# Side-chain swaps in a nanobody against an Enterococcus immunoglobulin-like domain-containing protein

Target, an immunoglobulin-like domain-containing protein from Enterococcus: MYNGVESVVTEKEYTAIIEAKILTVDEYVPGTSTWVTGTYQGTLVEKVGLYINGEHIYSVPIDQADPPNFKYYRKGLLATDVVKVYIADKDDKELDQADVPIKQE

Starting nanobody (both chains numbered sequentially): QVQLVESGGGLVQAGDSLRLSCAASGRTDDIVYMGWFRQAPGKERERVASIYIPEGSTDYADSVKGRFTISRDNAKRTLYLQMNTLKPEDTAVYYCAADDQYRGMYWGQGTQVTVSS

The predicted pose of the binder on its target:
């Protein structure tokens, strides 16, 4: 761990080259959950969205004050739905996607 | 169901302002996303501005940043788009859209905005 000046520059440079990736996706519980949540990495990541049964759903901004967390408000997903979460840059270019685990009855 | 009705379009000159309104009716309590989209002749429909209601966050297309402002009046269930410094390339049919998270996106029928040079 360097002094504050060197550490800050190193972290900014490192985060500027960090590849975008979804790291975790929390289990969604039908009837209980209202958010699709998880964690990500990547300095270009600014938005999160869903695919529901193959349909691409609009992206929403990720809270930049709460890295590395993402959340997407969606209640009413069913155990029979096939859901993926994706992360995107400021221009809505998709950078990564992952399955959303949905609790089975 | 959710019904959306746009108003406020018209013919204006470059540099003018317009304010679009979108009145939402029906089962509006579950709406979590509202937005303005536009489609010019021969082009695909594009997002102009949107509000993600759970977090109150807004998002704008680069082409309208600093000129357009999206806002919502919760009490009247109305979405607005304030369009300042209009340009001929803003000419399009403007659509209001909403998502109630269960049935997908609802769309209005659109309102024409024409900006002459």
């Amino acid at each position: 761990m360097y002094n504050g000046v060197e550490s800050v520059v190193t972290e900014k440079e490192y985060t500027a080259i960090i590849e975008a990736k979804i790291l975790t996706v929390d289990e969604y519980v039908p009837g209980t959950s209202t958010w699709v949540t998880g964690t990500y990495q990547g300095t270009l990541v600014e938005k999160v969205g869903l695919y529901i049964n193959g349909e691409h759903i609009y992206s929403v901004p990720i809270d930049q004050a709460d890295p590395p967390n993402f959340k997407y408000y969606r209640k009413g997903l069913l155990a029979t739905d096939v859901v993926k979460v994706y992360i995107a840059d400021k221009d809505d270019k998709e950078l990564d996607q992952a399955d959303v685990p949905i609790k089975q009855e | 169901q959710v019904q959306l009705v746009e108003s406020g379009g018209g013919l204006v000159q470059a540099g003018d302002s317009l304010r679009l309104s979108c009145a939402a009716s029906g089962r509006t309590d579950d709406i979590v996303y509202m937005g303005w989209f536009r489609q010019a002749p021969g082009k695909e429909r594009e997002r102009v501005a949107s509000i993600y209601i759970p977090e109150g966050s807004t998002d704008y297309a680069d082409s309208v940043k600093g000129r357009f402002t999206i806002s919502r009046d919760n009490a009247k269930r109305t979405l607005y788009l304030q369009m300042n410094t209009l340009k001929p390339e803003d000419t399009a049919v403007y659509y209001c859209a909403a998502d109630d998270q269960y049935r997908g996106m609802y769309w209005g029928q659109g309102t024409q905005v024409t900006v002459s040079s």

All structures and binding outcomes here were computed, and none was measured.

Variant 1. D30A+S57D came out behind the starting design in the prediction. In the binder's CDR1, D30 had formed a salt bridge with target K75, while S57 in CDR2 had only grazed target P61. Alanine cannot pair with lysine, and aspartate is a poor partner for a proline ring. Either swap could have been responsible, and the variant had no reliable pose to inspect.

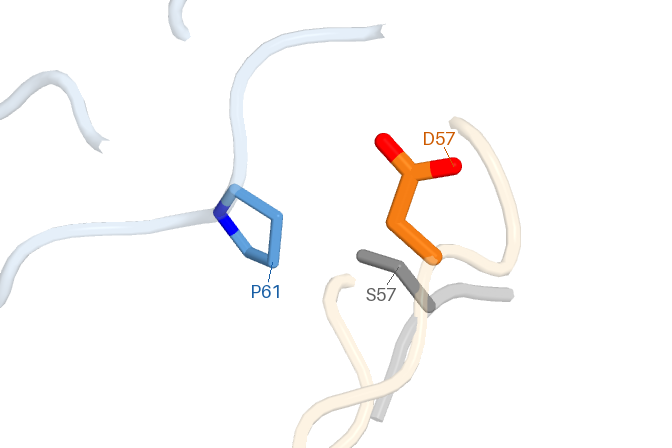
S57D beside target P61, with the old side chain gray, the new one orange and target residues blue. In every panel, a dashed line is a polar contact in that particular model; the text counts only contacts that most of the models share.

Variant 2. V32L+P54L+E55M left predicted binding about unchanged. In CDR1, L32 lay against target Y73 as valine had. In CDR2, L54 kept Y73 but lost target W35, and M55 traded a salt bridge with target K71 for contact with P61. Binder Y52 also shifted its hydrogen bond from the backbone of target Y73 to that of S59, and reached Y58 and P61. Gains and losses may have cancelled, and the starting design stayed.

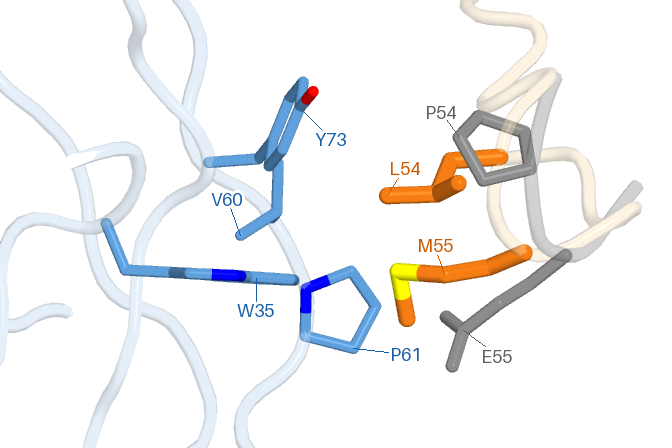
E55M and P54L near target W35, V60, P61 and Y73, with the old binder laid onto the new pose.

Variant 3. D30E+Y33D+Q101N was predicted to impair binding. Binder Y33 in CDR1 had rested against target Y58, and Q101 in CDR3 had lain along target R74 and K75, making hydrogen bonds that involved the backbone. The swaps removed an aromatic ring, shortened the side chain at 101 and lengthened the acid that had paired with K75. No dependable pose emerged, and their effects could not be separated.

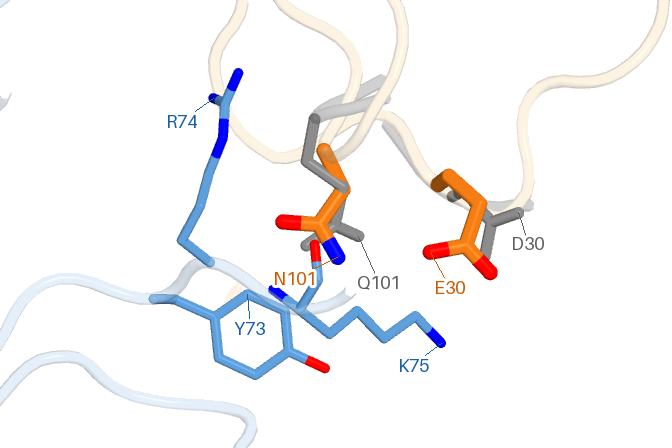
Q101N and D30E near target Y73, R74 and K75, with the variant laid onto the earlier design's pose.

Variant 4. S57F gave a predicted gain and became the best design so far. Where serine had hardly reached target P61, the phenylalanine lay against both P61 and D63. Aromatic rings sit well on proline, and the added buried surface probably explained the gain, which came even though binder E55 now lay near the like charge of D63.

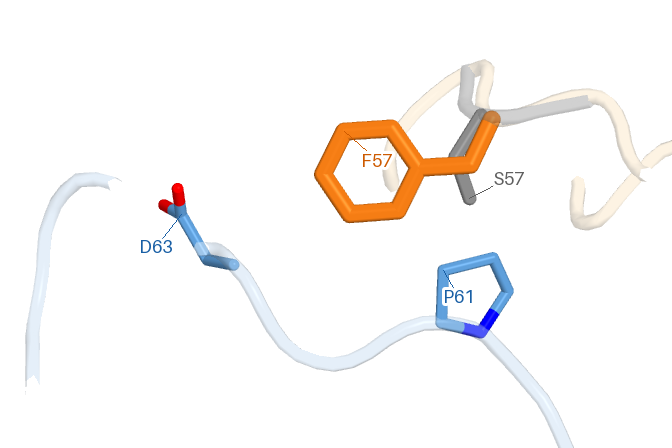
S57F with target P61 and D63.

Variant 5. D99E produced a predicted loss against the S57F design. Binder D99 in CDR3 had touched and hydrogen-bonded to target Y58 while forming a salt bridge with R74. Glutamate kept the charge but added a methylene, and the model could no longer place the binder with confidence. The extra reach may have fitted poorly with the surrounding side chains of this particular design.

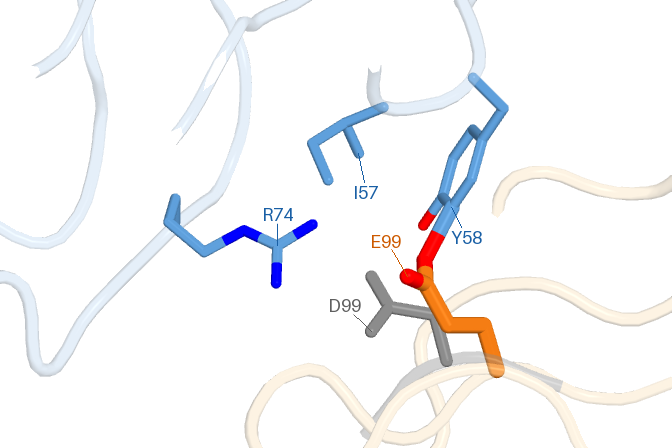
D99E with target I57, Y58 and R74.

Variant 6. R103W made no real difference in the prediction and was not kept. Neither arginine nor tryptophan at this CDR3 position held a steady contact with the target, so the large ring apparently had nothing to bury itself against.

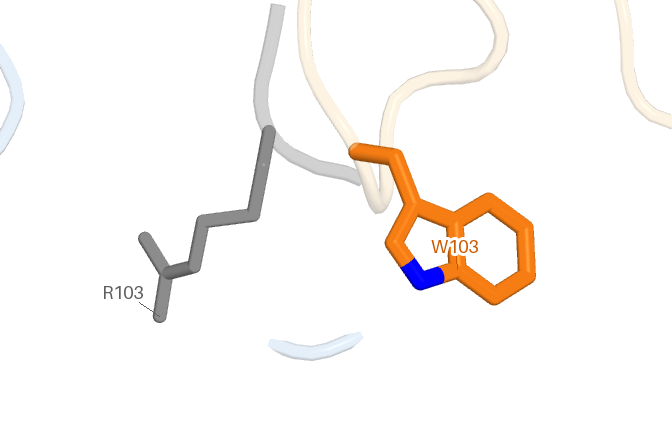
R103W, with the old binder laid onto the new pose and no target residue close enough to draw.

Variant 7. V32I+Y52V came out behind the best design so far in the prediction. Binder I32 preserved the contact with target Y73. In CDR2, Y52 had touched target V60 and Y73 and hydrogen-bonded to the Y73 backbone, whereas valine reached only V60. That made Y52V the likelier cause, although it was not tested alone. Binder E55 no longer sat near target D63, but any relief was insufficient.

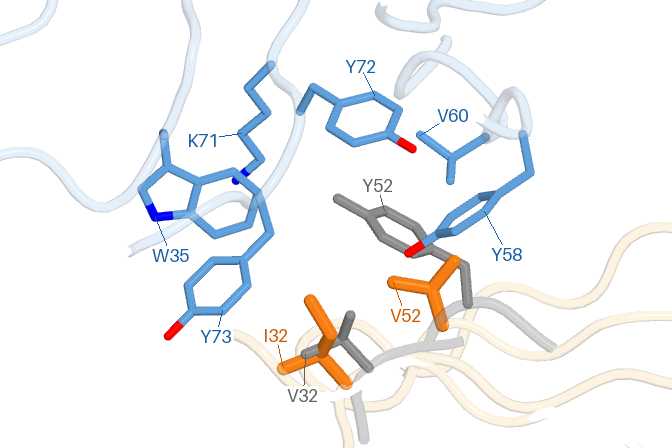
Y52V and V32I among target W35, Y58, V60, K71 and Y73.

Variant 8. F57I was predicted to weaken binding. Isoleucine at this CDR2 position still met target P61 but no longer reached D63. Hydrophobic character alone was evidently not enough, and the broad, flat ring seemed to cover this loop better than a branched side chain.

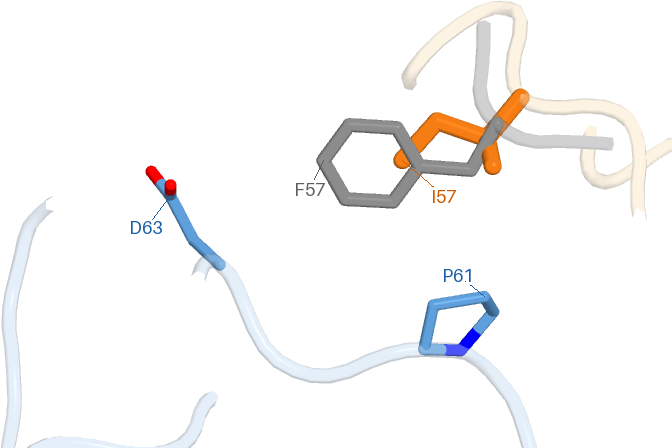
F57I with target P61 and D63.

Variant 9. D59Q+D99F brought a large predicted loss. Binder D59 in CDR2 had formed a salt bridge with target K47, despite lying near the acidic D92, and binder D99 had paired with R74. Neither replacement could supply a negative charge, and phenylalanine also lacked the means to hydrogen-bond to target Y58. The variant had no trustworthy pose.

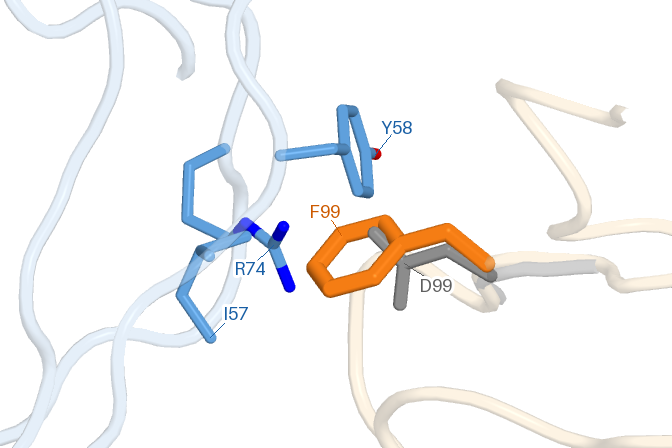
D99F near target I57, Y58 and R74, with the variant laid onto the earlier design's pose.

Variant 10. D59W+D99S also fell far behind in the prediction, with no settled binding position. The same binder acids were removed, this time with a bulky residue at 59 and a small polar one at 99. Similar results from such different replacements suggested that the charge pairing with target K47, R74 or both mattered. Which mattered more remained open.

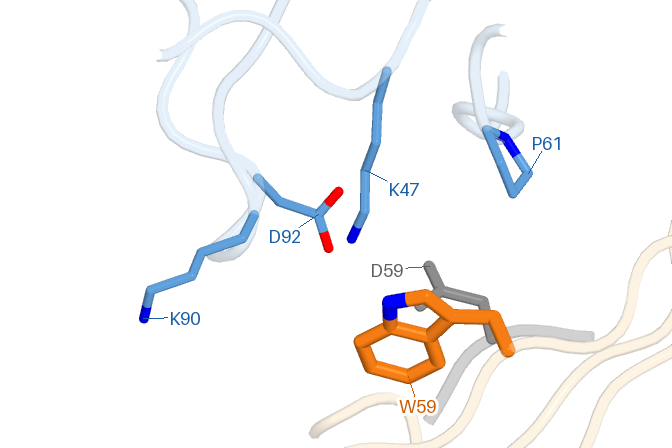
D59W with target K47, P61, K90 and D92.

Variant 11. Y52H+Y102F was predicted to impair binding severely. Histidine replaced the binder tyrosine that had spanned target V60 and Y73 with a smaller, more polar ring. Phenylalanine removed the hydroxyl from Y102 in CDR3, which by then only brushed target R74 and K75. The earlier contacts pointed toward position 52, but the pose was too uncertain to confirm this.

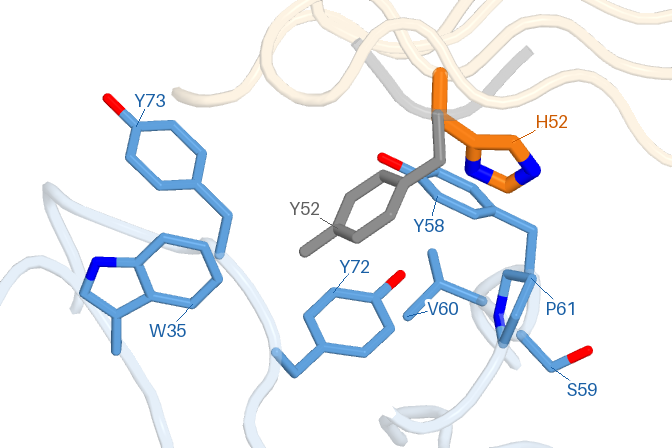
Y52H with target W35, Y58, V60, P61 and Y73.

Variant 12. With Y33V+Q101I, the predicted loss was large and the binder's placement unresolved. Valine offered target Y58 much less surface than binder Y33 had. Isoleucine put a branched, nonpolar side chain where Q101 had lain against target K75 and made a backbone hydrogen bond with R74. As in variant 3, positions 33 and 101 changed together, so neither could be blamed individually.

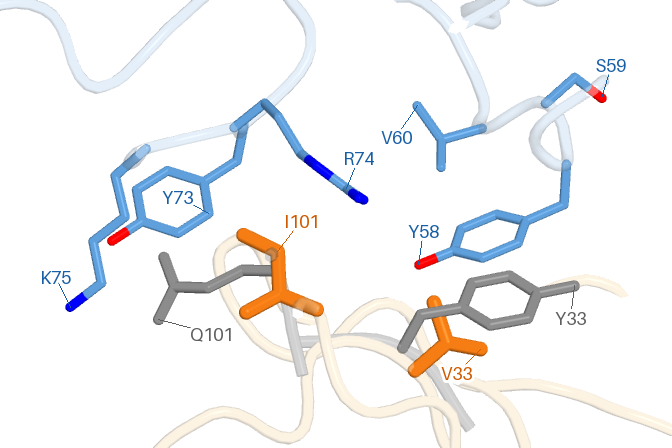
Q101I and Y33V near target Y58, V60, Y73, R74 and K75.

Variant 13. Y52N+M105W came out ahead in the prediction and was carried forward. Binder N52 touched only target V60, giving up the tyrosine's contacts with Y73, while W105 in CDR3 took over methionine's place against target Y58. Binder E55 lost both its salt bridge with K71 and its proximity to D63. A larger aromatic surface against Y58 was a plausible source of the gain, but neither swap was isolated. Tyrosine at 52 was thus dispensable here, and the contacts did not explain why asparagine fared differently from valine.

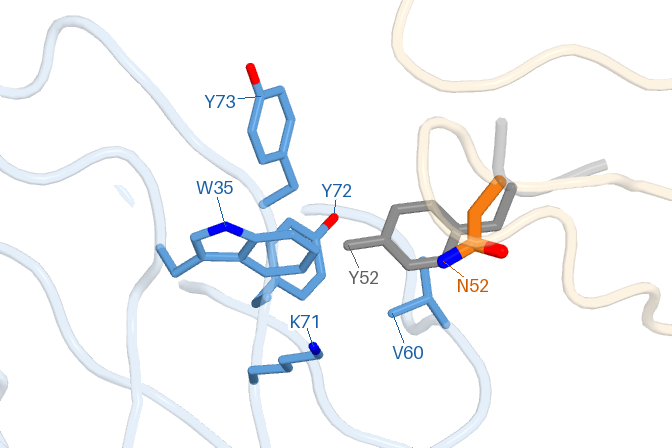
Y52N with target W35, V60, K71 and Y73.

Variant 14. V32I+E55Q+Q101E was predicted to improve binding and became the best design so far. Binder I32 stayed against target Y73, and Q55 kept W35 while losing contact with K71. E101 retained the hydrogen bond to the K75 backbone and lay along both R74 and K75, a basic stretch that should welcome an acid. Binder D59 also gained contact with target P61, and framework D62 formed a salt bridge with K90. The gain belonged to the combination, since V32I had also appeared in a variant that fell behind.

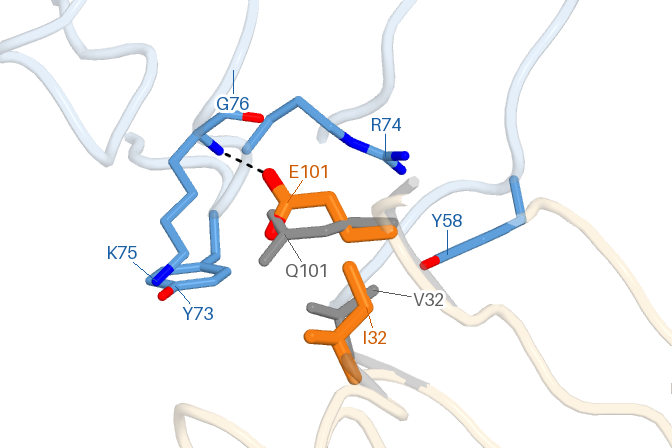
Q101E and V32I near target Y58, Y73, R74, K75 and G76.

Variant 15. D29E+R103D led to a large predicted loss and an unreliable pose. Neither binder D29 in CDR1 nor R103 in CDR3 had steadily touched the target, so the contacts offered no explanation. Reversing the charge at 103, close to the binder's own D99 and E101, might have disturbed the loop.

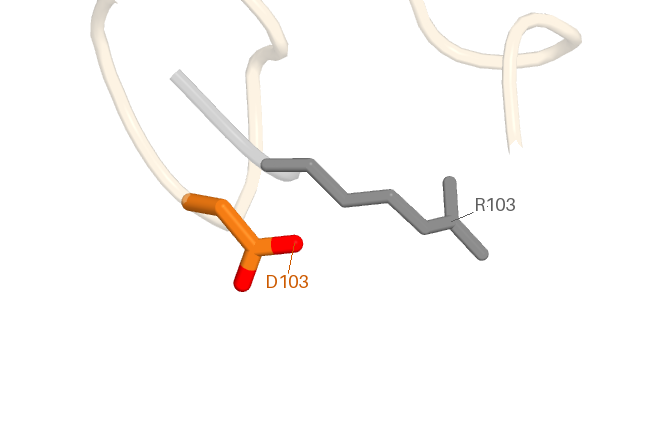
R103D, with no target residue close enough to draw.

Variant 16. Q55Y+R103Y was predicted to bind far less well than the best design so far, and no convincing pose was found. Binder Q55 had rested against target W35, where a rigid tyrosine may have been too bulky. R103 had made no lasting contact, and its earlier tolerance of tryptophan cast more suspicion on Q55Y, without proving the point.

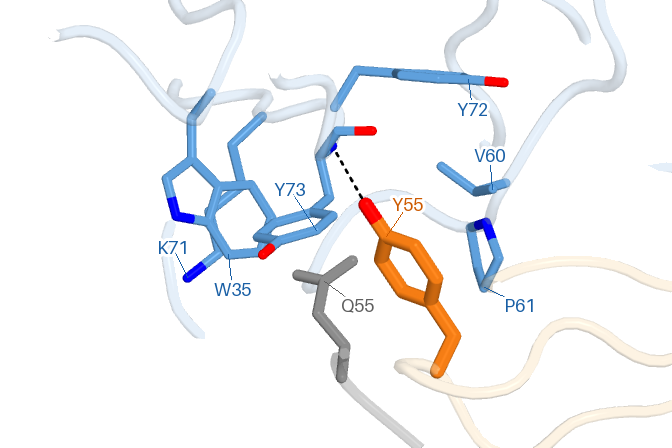
Q55Y with target W35, V60, P61, K71 and Y73.

Variant 17. D29E+D99E yielded a predicted gain and was kept. Binder E29 remained without a steady target contact, while E99 reproduced aspartate's contact and hydrogen bond with target Y58 and its salt bridge with R74. Binder R103 now touched target I52, and the D62 salt bridge with K90 disappeared. These changes did not clearly account for the gain. D99E alone had fallen behind in variant 5, so its effect apparently depended on D29E or on the swaps adopted in between.

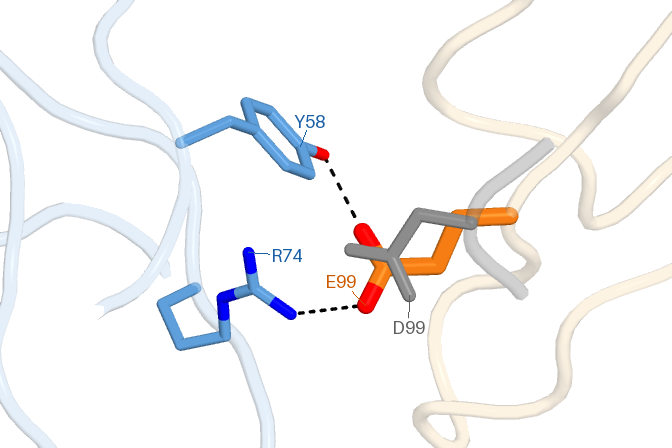
D99E with target Y58 and R74.

Variant 17 was the best design overall, with a confidently modelled interface and predicted binding far better than the start. It carried D29E+V32I+Y52N+E55Q+S57F+D99E+Q101E+M105W.

Final nanobody: QVQLVESGGGLVQAGDSLRLSCAASGRTEDIIYMGWFRQAPGKERERVASINIPQGFTDYADSVKGRFTISRDNAKRTLYLQMNTLKPEDTAVYYCAAEDEYRGWYWGQGTQVTVSS

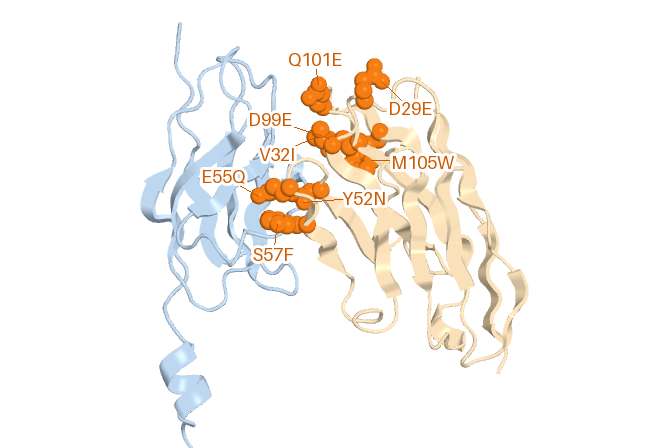
The final complex, with the target pale blue, the binder pale orange and side chains that differ from the start shown as orange spheres.

Overall, the predictions favored a binder that covered the target's exposed rings and met its basic residues with acids. The clearest preference was phenylalanine at binder 57, over target P61 and D63, where serine and isoleucine both did less well. In the best design, binder Y33 and W105 lay against target Y58, I32 and P54 against Y73, P54 and Q55 against W35, and N52 against V60. The charged contacts joined binder D59 to target K47, E99 to R74, E101 to K75, and framework R47 to D92.

The predictions argued against removing the acids at binder 59 and 99 together, and against shrinking Y33 while placing asparagine or isoleucine at 101. Valine or histidine at 52, tyrosine at 55 and aspartate at 103 also warranted caution, though each was seen only alongside another swap. At 99, the models favored an acid, with the better length apparently depending on the rest of the binder.